Engineer: The target is an XRE family transcriptional regulator from Micromonospora, possibly one domain of it: MPDQTVAGMALANLIEERRRQLSNPSYRAIAESGGLKSHMTVYNLATKPLKAMPEAGTLEGLARGLDLDLAIVTRAAQSACGYHVWERPLPDNPTKQMIIANIEDLEPHELDAVATVVQAYLRSRK

The starting nanobody, numbered sequentially like the target, is: QVQLVETGGGLVQPGGSLRLSCTASGFTLNSHTHTWYRQAPGKQRELVAVIIRNGKNTNYTDSVRGRFTISRDNTKNMVYLQMNSLKPEDTAVYYCNVPRYNSWGQGTQVTVSS

Here is the predicted structure of the unmutated complex.
């Protein structure tokens, strides 16, 4: 059945795509290879929208059973839960960190003011 | 006055997992950006993760991407940091913060030891 809630199904889609790449192992085979107690865990993750992050052991077992990096499985689960992880990692600079942590809380006119100040500094560079 | 309390720290072996919790009194968490910081001995406090006030946009420092998940449960007024695949380098005191109020908790110790 086509997925109508793409964000909620990101982990399910990853599982099903990887199963196809692996020549369609059963959910039981994946669970066993991953050390998961129940194939129903894999079935539910592969067929239903995800509402909350799975437990660490589930993510790890799924990664093992599908022969995928844990990071790939984790990101698919995060996306399925409705979290968007920005591609650019947080910088080491504490002032940049403070700006990043607060900038989304600014109202549009506050953003305009911040943008003006930033542009003024950039233009004044020698 | 806004008060934050971190819980969930402890001693864990490499490869293990912990879930840190941040609870607040005096305001509703779902309208504010939340951050997790950590400070290892002899190091500056570093930003680890952020969840924006919309509860959806998140970011992480490079060393924890794909291992840690920041999340928010509005029904429980809780922000979490799920830490998977822990490494000795993750050993630190972890603090939650609400930048708008410059509010900090006391921190919770995470120790990853072989």
């Amino acid at each position: 059945m086509p997925d109508q809630t793409v964000a909620g199904m990101a982990l399910a889609n990853l599982i099903e795509e990887r199963r196809r790449q692996l020549s369609n192992p059963s959910y039981r085979a994946i669970a066993e290879s991953g050390g998961l107690k129940s194939h129903m865990t894999v079935y539910n993750l592969a067929t239903k929208p995800l509402k909350a992050m799975p437990e660490a052991g589930t993510l790890e077992g799924l990664a093992r059973g599908l022969d995928l990096d844990l990071a790939i499985v984790t990101r698919a689960a995060q996306s399925a839960c409705g979290y968007h992880v920005w591609e650019r990692p947080l910088p080491d600079n504490p002032t940049k960190q403070m700006i990043i942590a607060n900038i989304e809380d600014l109202e549009p006119h506050e953003l305009d003011a911040v943008a003006t100040v930033v542009q003024a500094y950039l233009r004044s560079r020698k | 006055q806004v008060q934050l309390v971190e819980t969930g720290g402890g001693l864990v072996q490499p490869g293990g997992s912990l879930r840190l919790s941040c609870t607040a009194s005096g305001f509703t968490l779902n309208s504010h950006t939340h951050t997790w910081y950590r400070q290892a001995p002899g190091k500056q406090r570093e930003l680890v993760a952020v969840i924006i006030r919309n509860g959806k946009n998140t970011n992480y420092t490079d060393s924890v991407r794909g291992r840690f998940t920041i999340s928010r449960d509005n029904t429980k007024n809780m922000v979490y940091l799920q830490m998977n695949s822990l490494k000795p380098e993750d050993t630190a005191v972890y603090y939650c913060n609400v930048p708008r109020y410059n509010s900090w908790g006391q921190g919770t110790q995470v120790t990853v030891s072989s």

Analyst: All structures and binding effects here are computed, not measured.

Engineer: The first variant has R to H at position 53 and P to Q at 99. What happens?

Analyst: In CDR2, R53 forms salt bridges with target D105 and E107; in CDR3, P99 grazes target A101 and N102. The variant is far inferior by the score, with no reliable pose. Shorter, mostly neutral histidine may suit that acidic patch poorly, though either substitution could be responsible.

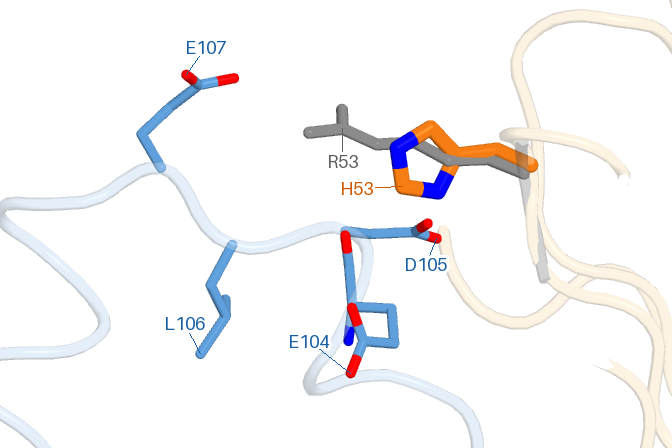
R to H at 53, overlaid near target E104, D105 and E107, with old side chains gray, new ones orange and target residues blue. In every panel, a dashed line is a polar contact in that particular model; the text follows the consensus of the predictions, so the two can differ.

Engineer: What about T to L at 33 and N to R at 57?

Analyst: T33, in CDR1, touches target A101 and hydrogen-bonds to D105; N57 rests against target W86. By the score, this pair is inferior. Both nonpolar contacts persist, but leucine has no hydroxyl to offer D105, which may explain the decline.

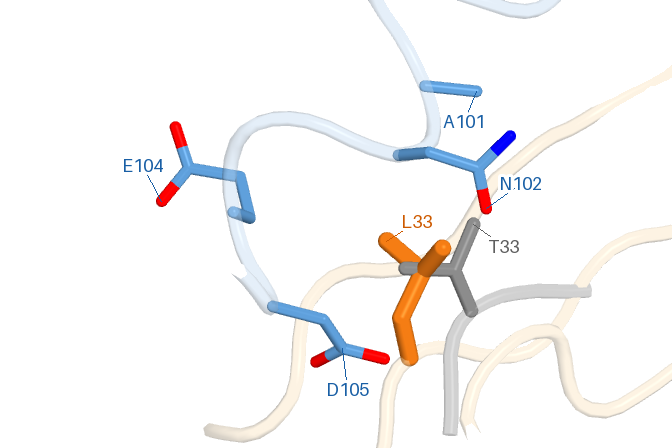
T to L at 33, beside target A101 and D105.

Engineer: And H to T at 34 with R to K at 53?

Analyst: H34 has no steady target contact, while R53 holds the salt bridges. The score is essentially level, so the baseline stays. T34 also makes no contact, and K53 only brushes target E104 and D105. Retained positive charge and new contacts elsewhere may compensate.

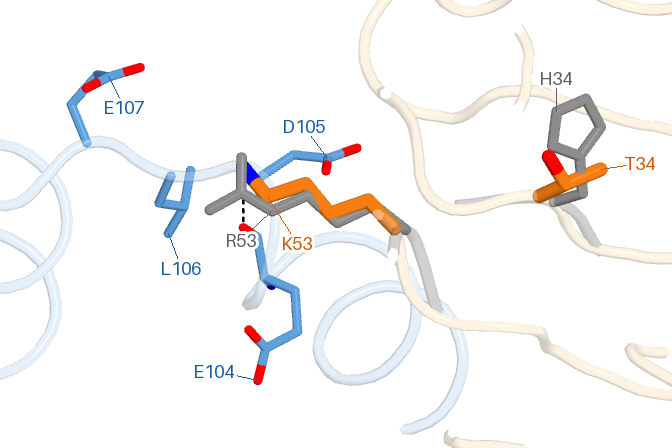
R to K at 53 and H to T at 34, with target E104, D105 and E107.

Engineer: Suppose we change I to E at 52, K to R at 56 and T to S at 58?

Analyst: I52 lies against target W86 and E104. K56 pairs backbone to backbone with target H84, and T58 with H84 and W86. The result is far inferior, without a dependable pose. Glutamate could repel E104, but its effect isn't isolated.

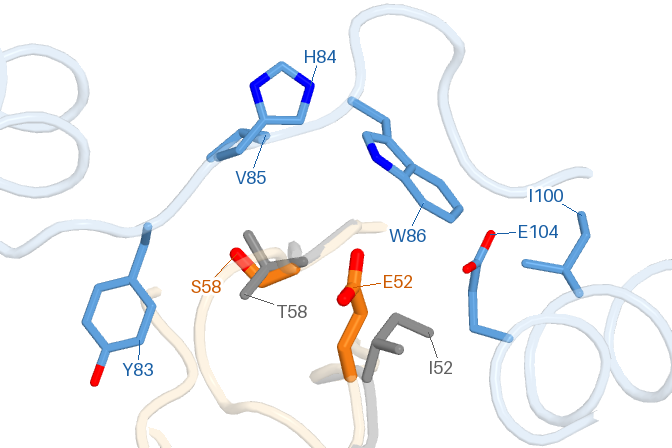
I to E at 52 and T to S at 58, overlaid near target H84, W86 and E104.

Engineer: How about T to S at 33, R to K at 53 and K to D at 56?

Analyst: These residues bond to target D105, the acidic patch and H84, respectively. Together the substitutions are far inferior by the score, and placement is uncertain. Since K53 was tolerated earlier, the charge reversal at 56 is one suspect.

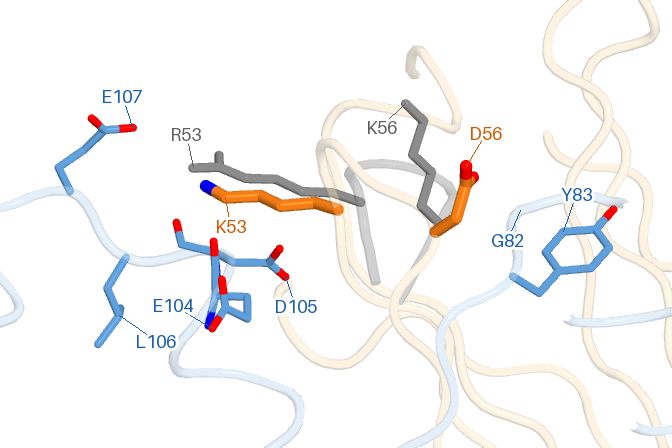
R to K at 53 and K to D at 56, with target G82, Y83 and D105.

Engineer: What does R to W at 100 do alone?

Analyst: R100 only skims target N102. The variant scores as far inferior and has no trustworthy pose. So faint a contact doesn't explain that; the bulky ring might disturb CDR3, or the charge might matter.

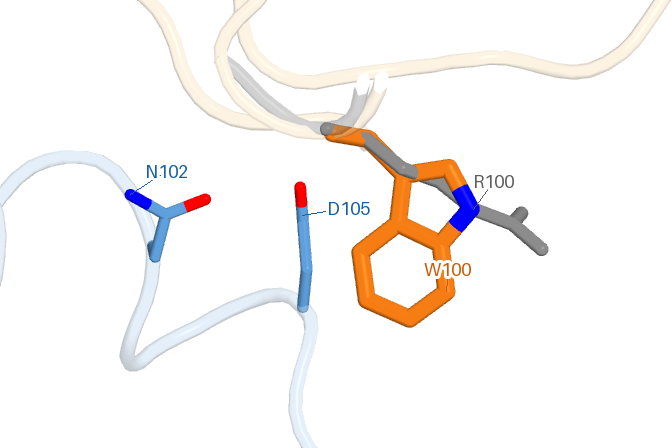
R to W at 100, overlaid near target N102 and D105.

Engineer: And K to L at 56?

Analyst: K56 contributes its backbone bond to target H84. Leucine is superior by the score and enters the baseline. The bond is unchanged, so contacts don't explain the gain, though a nonpolar side chain may suit the neighborhood of target Y83.

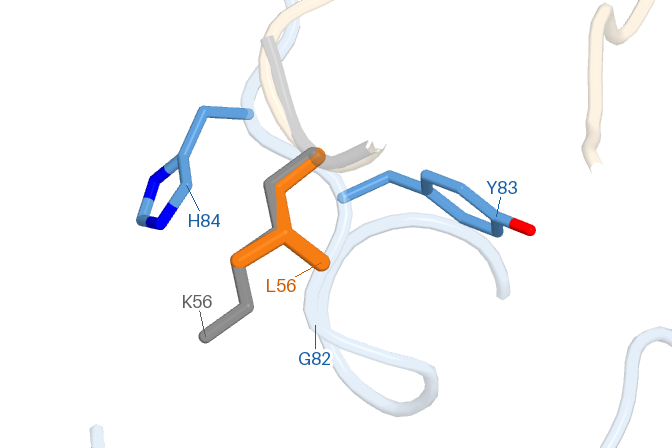
K to L at 56, beside target G82, Y83 and H84.

Engineer: Next, T to S at 33, G to S at 55 and P to E at 99?

Analyst: In this baseline, T33 bonds to target D105, G55 grazes target Y83, and P99 contacts target A101 and N102. The score rates the variant superior, and all three carry forward. S33 bonds to D105 through both side chain and backbone, S55 has no steady contact, and E99 touches N102. Binder V50 also shifts from target L90 to A101. The extra bond may help, but the credit can't be divided.

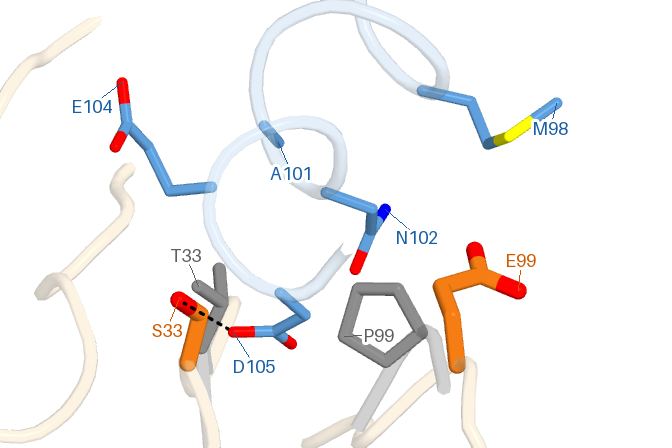
T to S at 33 and P to E at 99, near target A101, N102 and D105.

Engineer: What of S to M at 33, L to F at 56 and N to F at 59?

Analyst: S33 holds target D105, and L56 now nestles against target G82 and Y83. N59 contacts target W86, P89 and L90 and bonds to the R88 backbone. This combination is far inferior, with no credible placement. Added bulk and lost polar groups are both plausible causes.

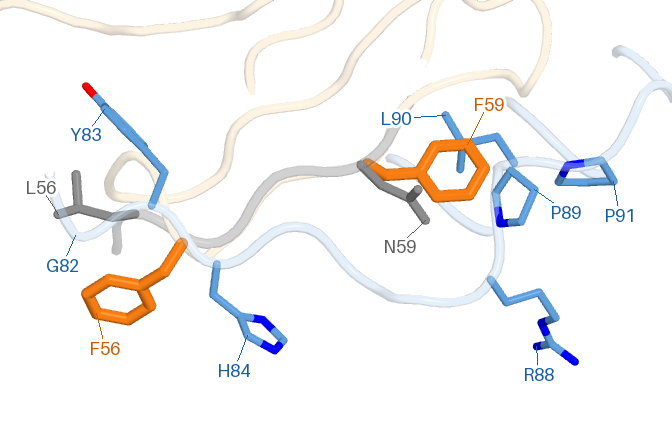
N to F at 59 and L to F at 56, overlaid near target Y83, R88 and P89.

Engineer: Then I to M at 52 with T to F at 58?

Analyst: I52 touches target E104, and T58 pairs with the backbone of target H84 and W86. By the score it is far inferior, and the pose is unresolved. Phenylalanine may crowd the paired strands and cannot replace threonine's side-chain bond to H84, though methionine could contribute too.

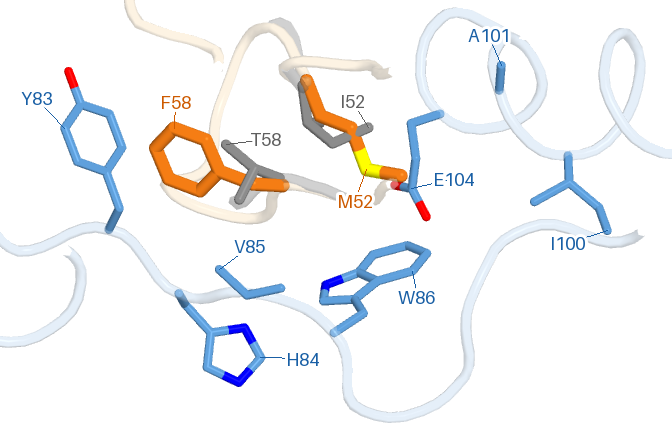
T to F at 58 and I to M at 52, overlaid near target H84, W86 and E104.

Engineer: How do S to N at 33 and L to Y at 56 fare?

Analyst: S33 bonds to target D105, and L56 sits against target G82 and Y83. The variant comes out far inferior. N33 bonds to target N102 instead, while Y56 keeps Y83 and the H84 bond and reaches target M1 and P2. Binder R53 switches its salt bridge from E107 to D105. The new contacts apparently don't offset those lost.

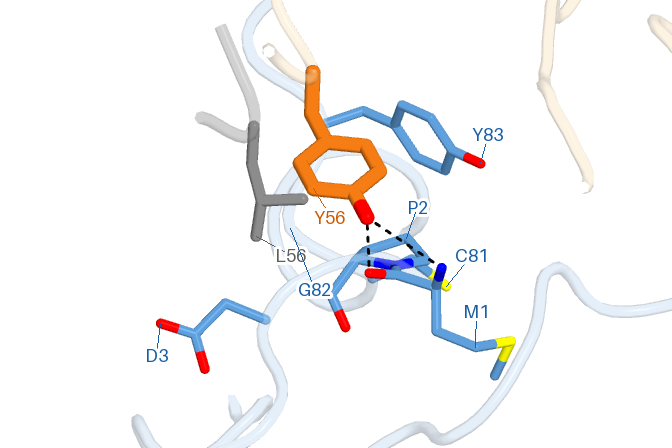
L to Y at 56, near target M1, P2 and Y83.

Engineer: What about T to S at 58 and N to Q at 59?

Analyst: Both line the target stretch from H84 to L90, bonding to its backbone. These conservative substitutions are far inferior by the score, leaving no convincing pose. Threonine's strand-favoring branch or asparagine's exact reach may be needed.

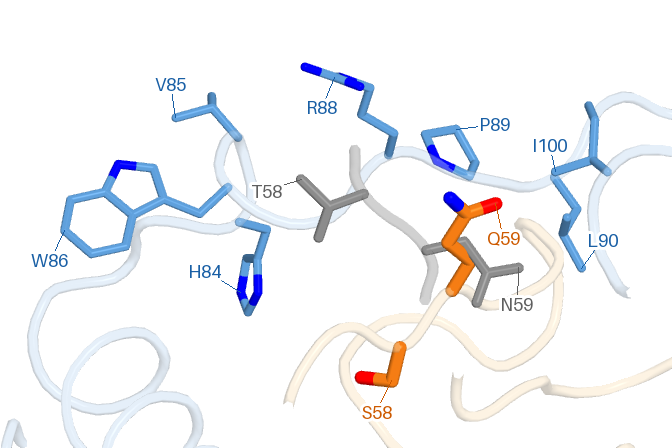
N to Q at 59 and T to S at 58, along target H84, W86 and R88.

Engineer: And R to N at 53 by itself?

Analyst: R53 bonds to the target E104 backbone, touches D105 and forms a salt bridge with E107. Asparagine is far inferior, with no reliable placement. Taken with the histidine and lysine variants, this suggests the site favors a long, positive side chain.

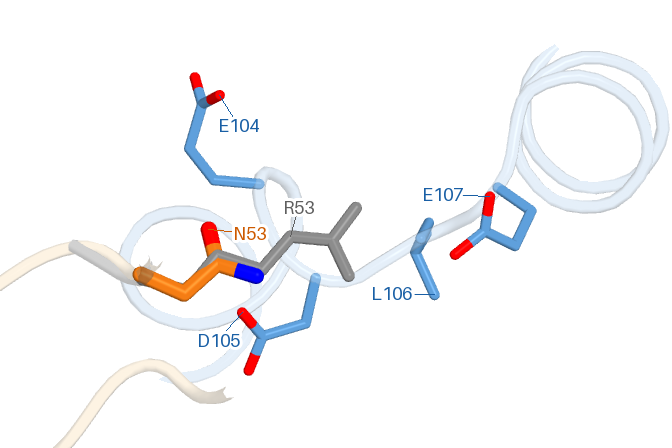
R to N at 53, overlaid near target E104, D105 and E107.

Engineer: What follows from N to D at 30 and H to T at 34?

Analyst: Neither CDR1 residue steadily touches the target. The pair is superior by the score and joins the baseline. The new residues make no steady contact either, so any benefit is presumably indirect, perhaps through loop shape.

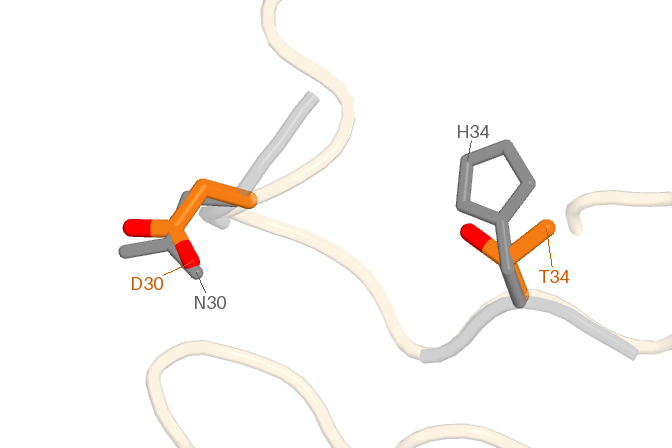
N to D at 30 and H to T at 34, with no target residue nearby.

Engineer: And Y to F at 101?

Analyst: Binder Y101 has no lasting target contact. The score is about unchanged, and tyrosine stays. Phenylalanine makes no contact either, so the hydroxyl seems unimportant.

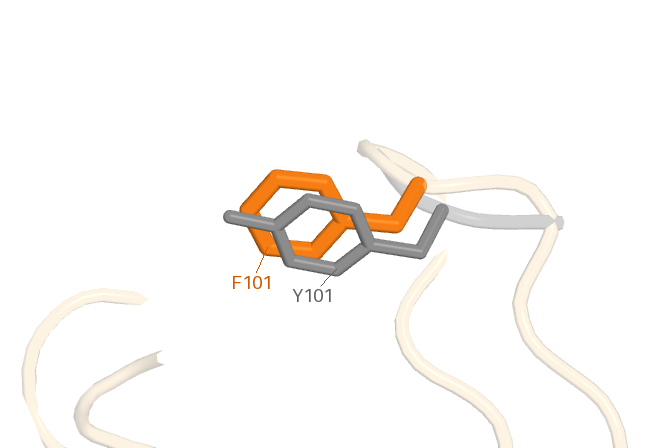
Y to F at 101, with no target residue nearby.

Engineer: How about L to N at 56 and N to K at 57?

Analyst: L56 contacts target G82, Y83 and H84; N57 leans on target H84 and W86. This variant is inferior by the score. The nanobody adopts a different pose in which neither position steadily touches the target, suggesting the old pair helps seat CDR2.

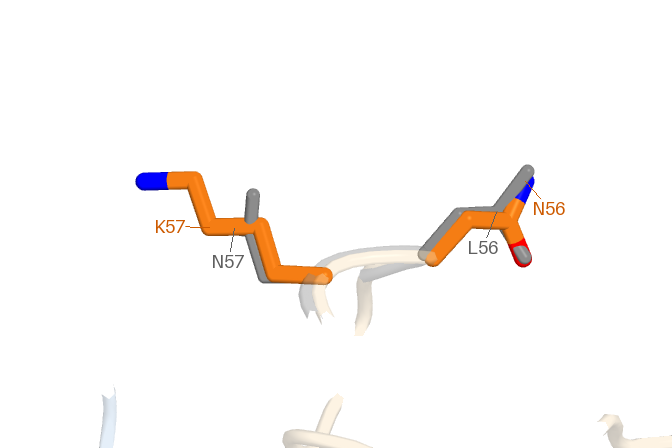
L to N at 56 and N to K at 57, with the old binder overlaid on the new pose.

Engineer: And S to D at 31, H to Y at 32 and N to D at 57?

Analyst: S31 has no steady contact, H32 brushes target D105, and N57 touches target H84 and W86. The score marks this far inferior, and no pose is dependable. More negative charge near an acidic surface might hurt, but no substitution is isolated.

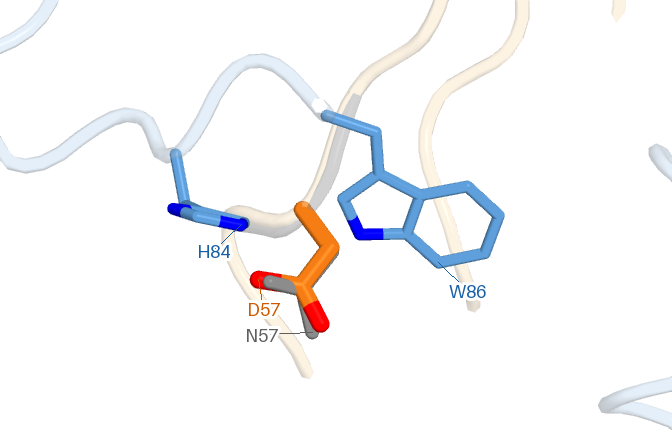
N to D at 57, overlaid near target H84 and W86.

Engineer: Which design is best overall?

Analyst: The one carrying D30, S33, T34, S55, L56 and E99. It is far superior to the start by the score, with a moderately confident predicted interface: QVQLVETGGGLVQPGGSLRLSCTASGFTLDSHSTTWYRQAPGKQRELVAVIIRNSLNTNYTDSVRGRFTISRDNTKNMVYLQMNSLKPEDTAVYYCNVERYNSWGQGTQVTVSS

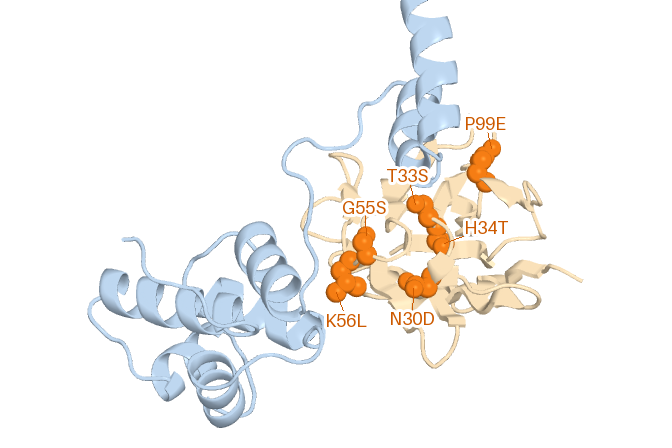
The final complex, with the target pale blue, the binder pale orange and changed side chains as orange spheres.

Engineer: What does this target want from a binder?

Analyst: The predictions favor CDR2 running along target G82 to L90, with leucine at binder position 56 and N57, T58 and N59 retained. Binder I52 supplies a nonpolar contact with target W86 and E104. At the target's acidic patch, they favor a small hydroxyl side chain at binder 33 and a long, positive one at 53. Untested framework positions, including Y60, R65 and T69, extend the interface.

They disfavor short, neutral residues at 53, tryptophan at 100 and, less certainly because those substitutions came in groups, larger residues at 33, aromatics at 56, 58 or 59, and acids at 52, 56 or 57.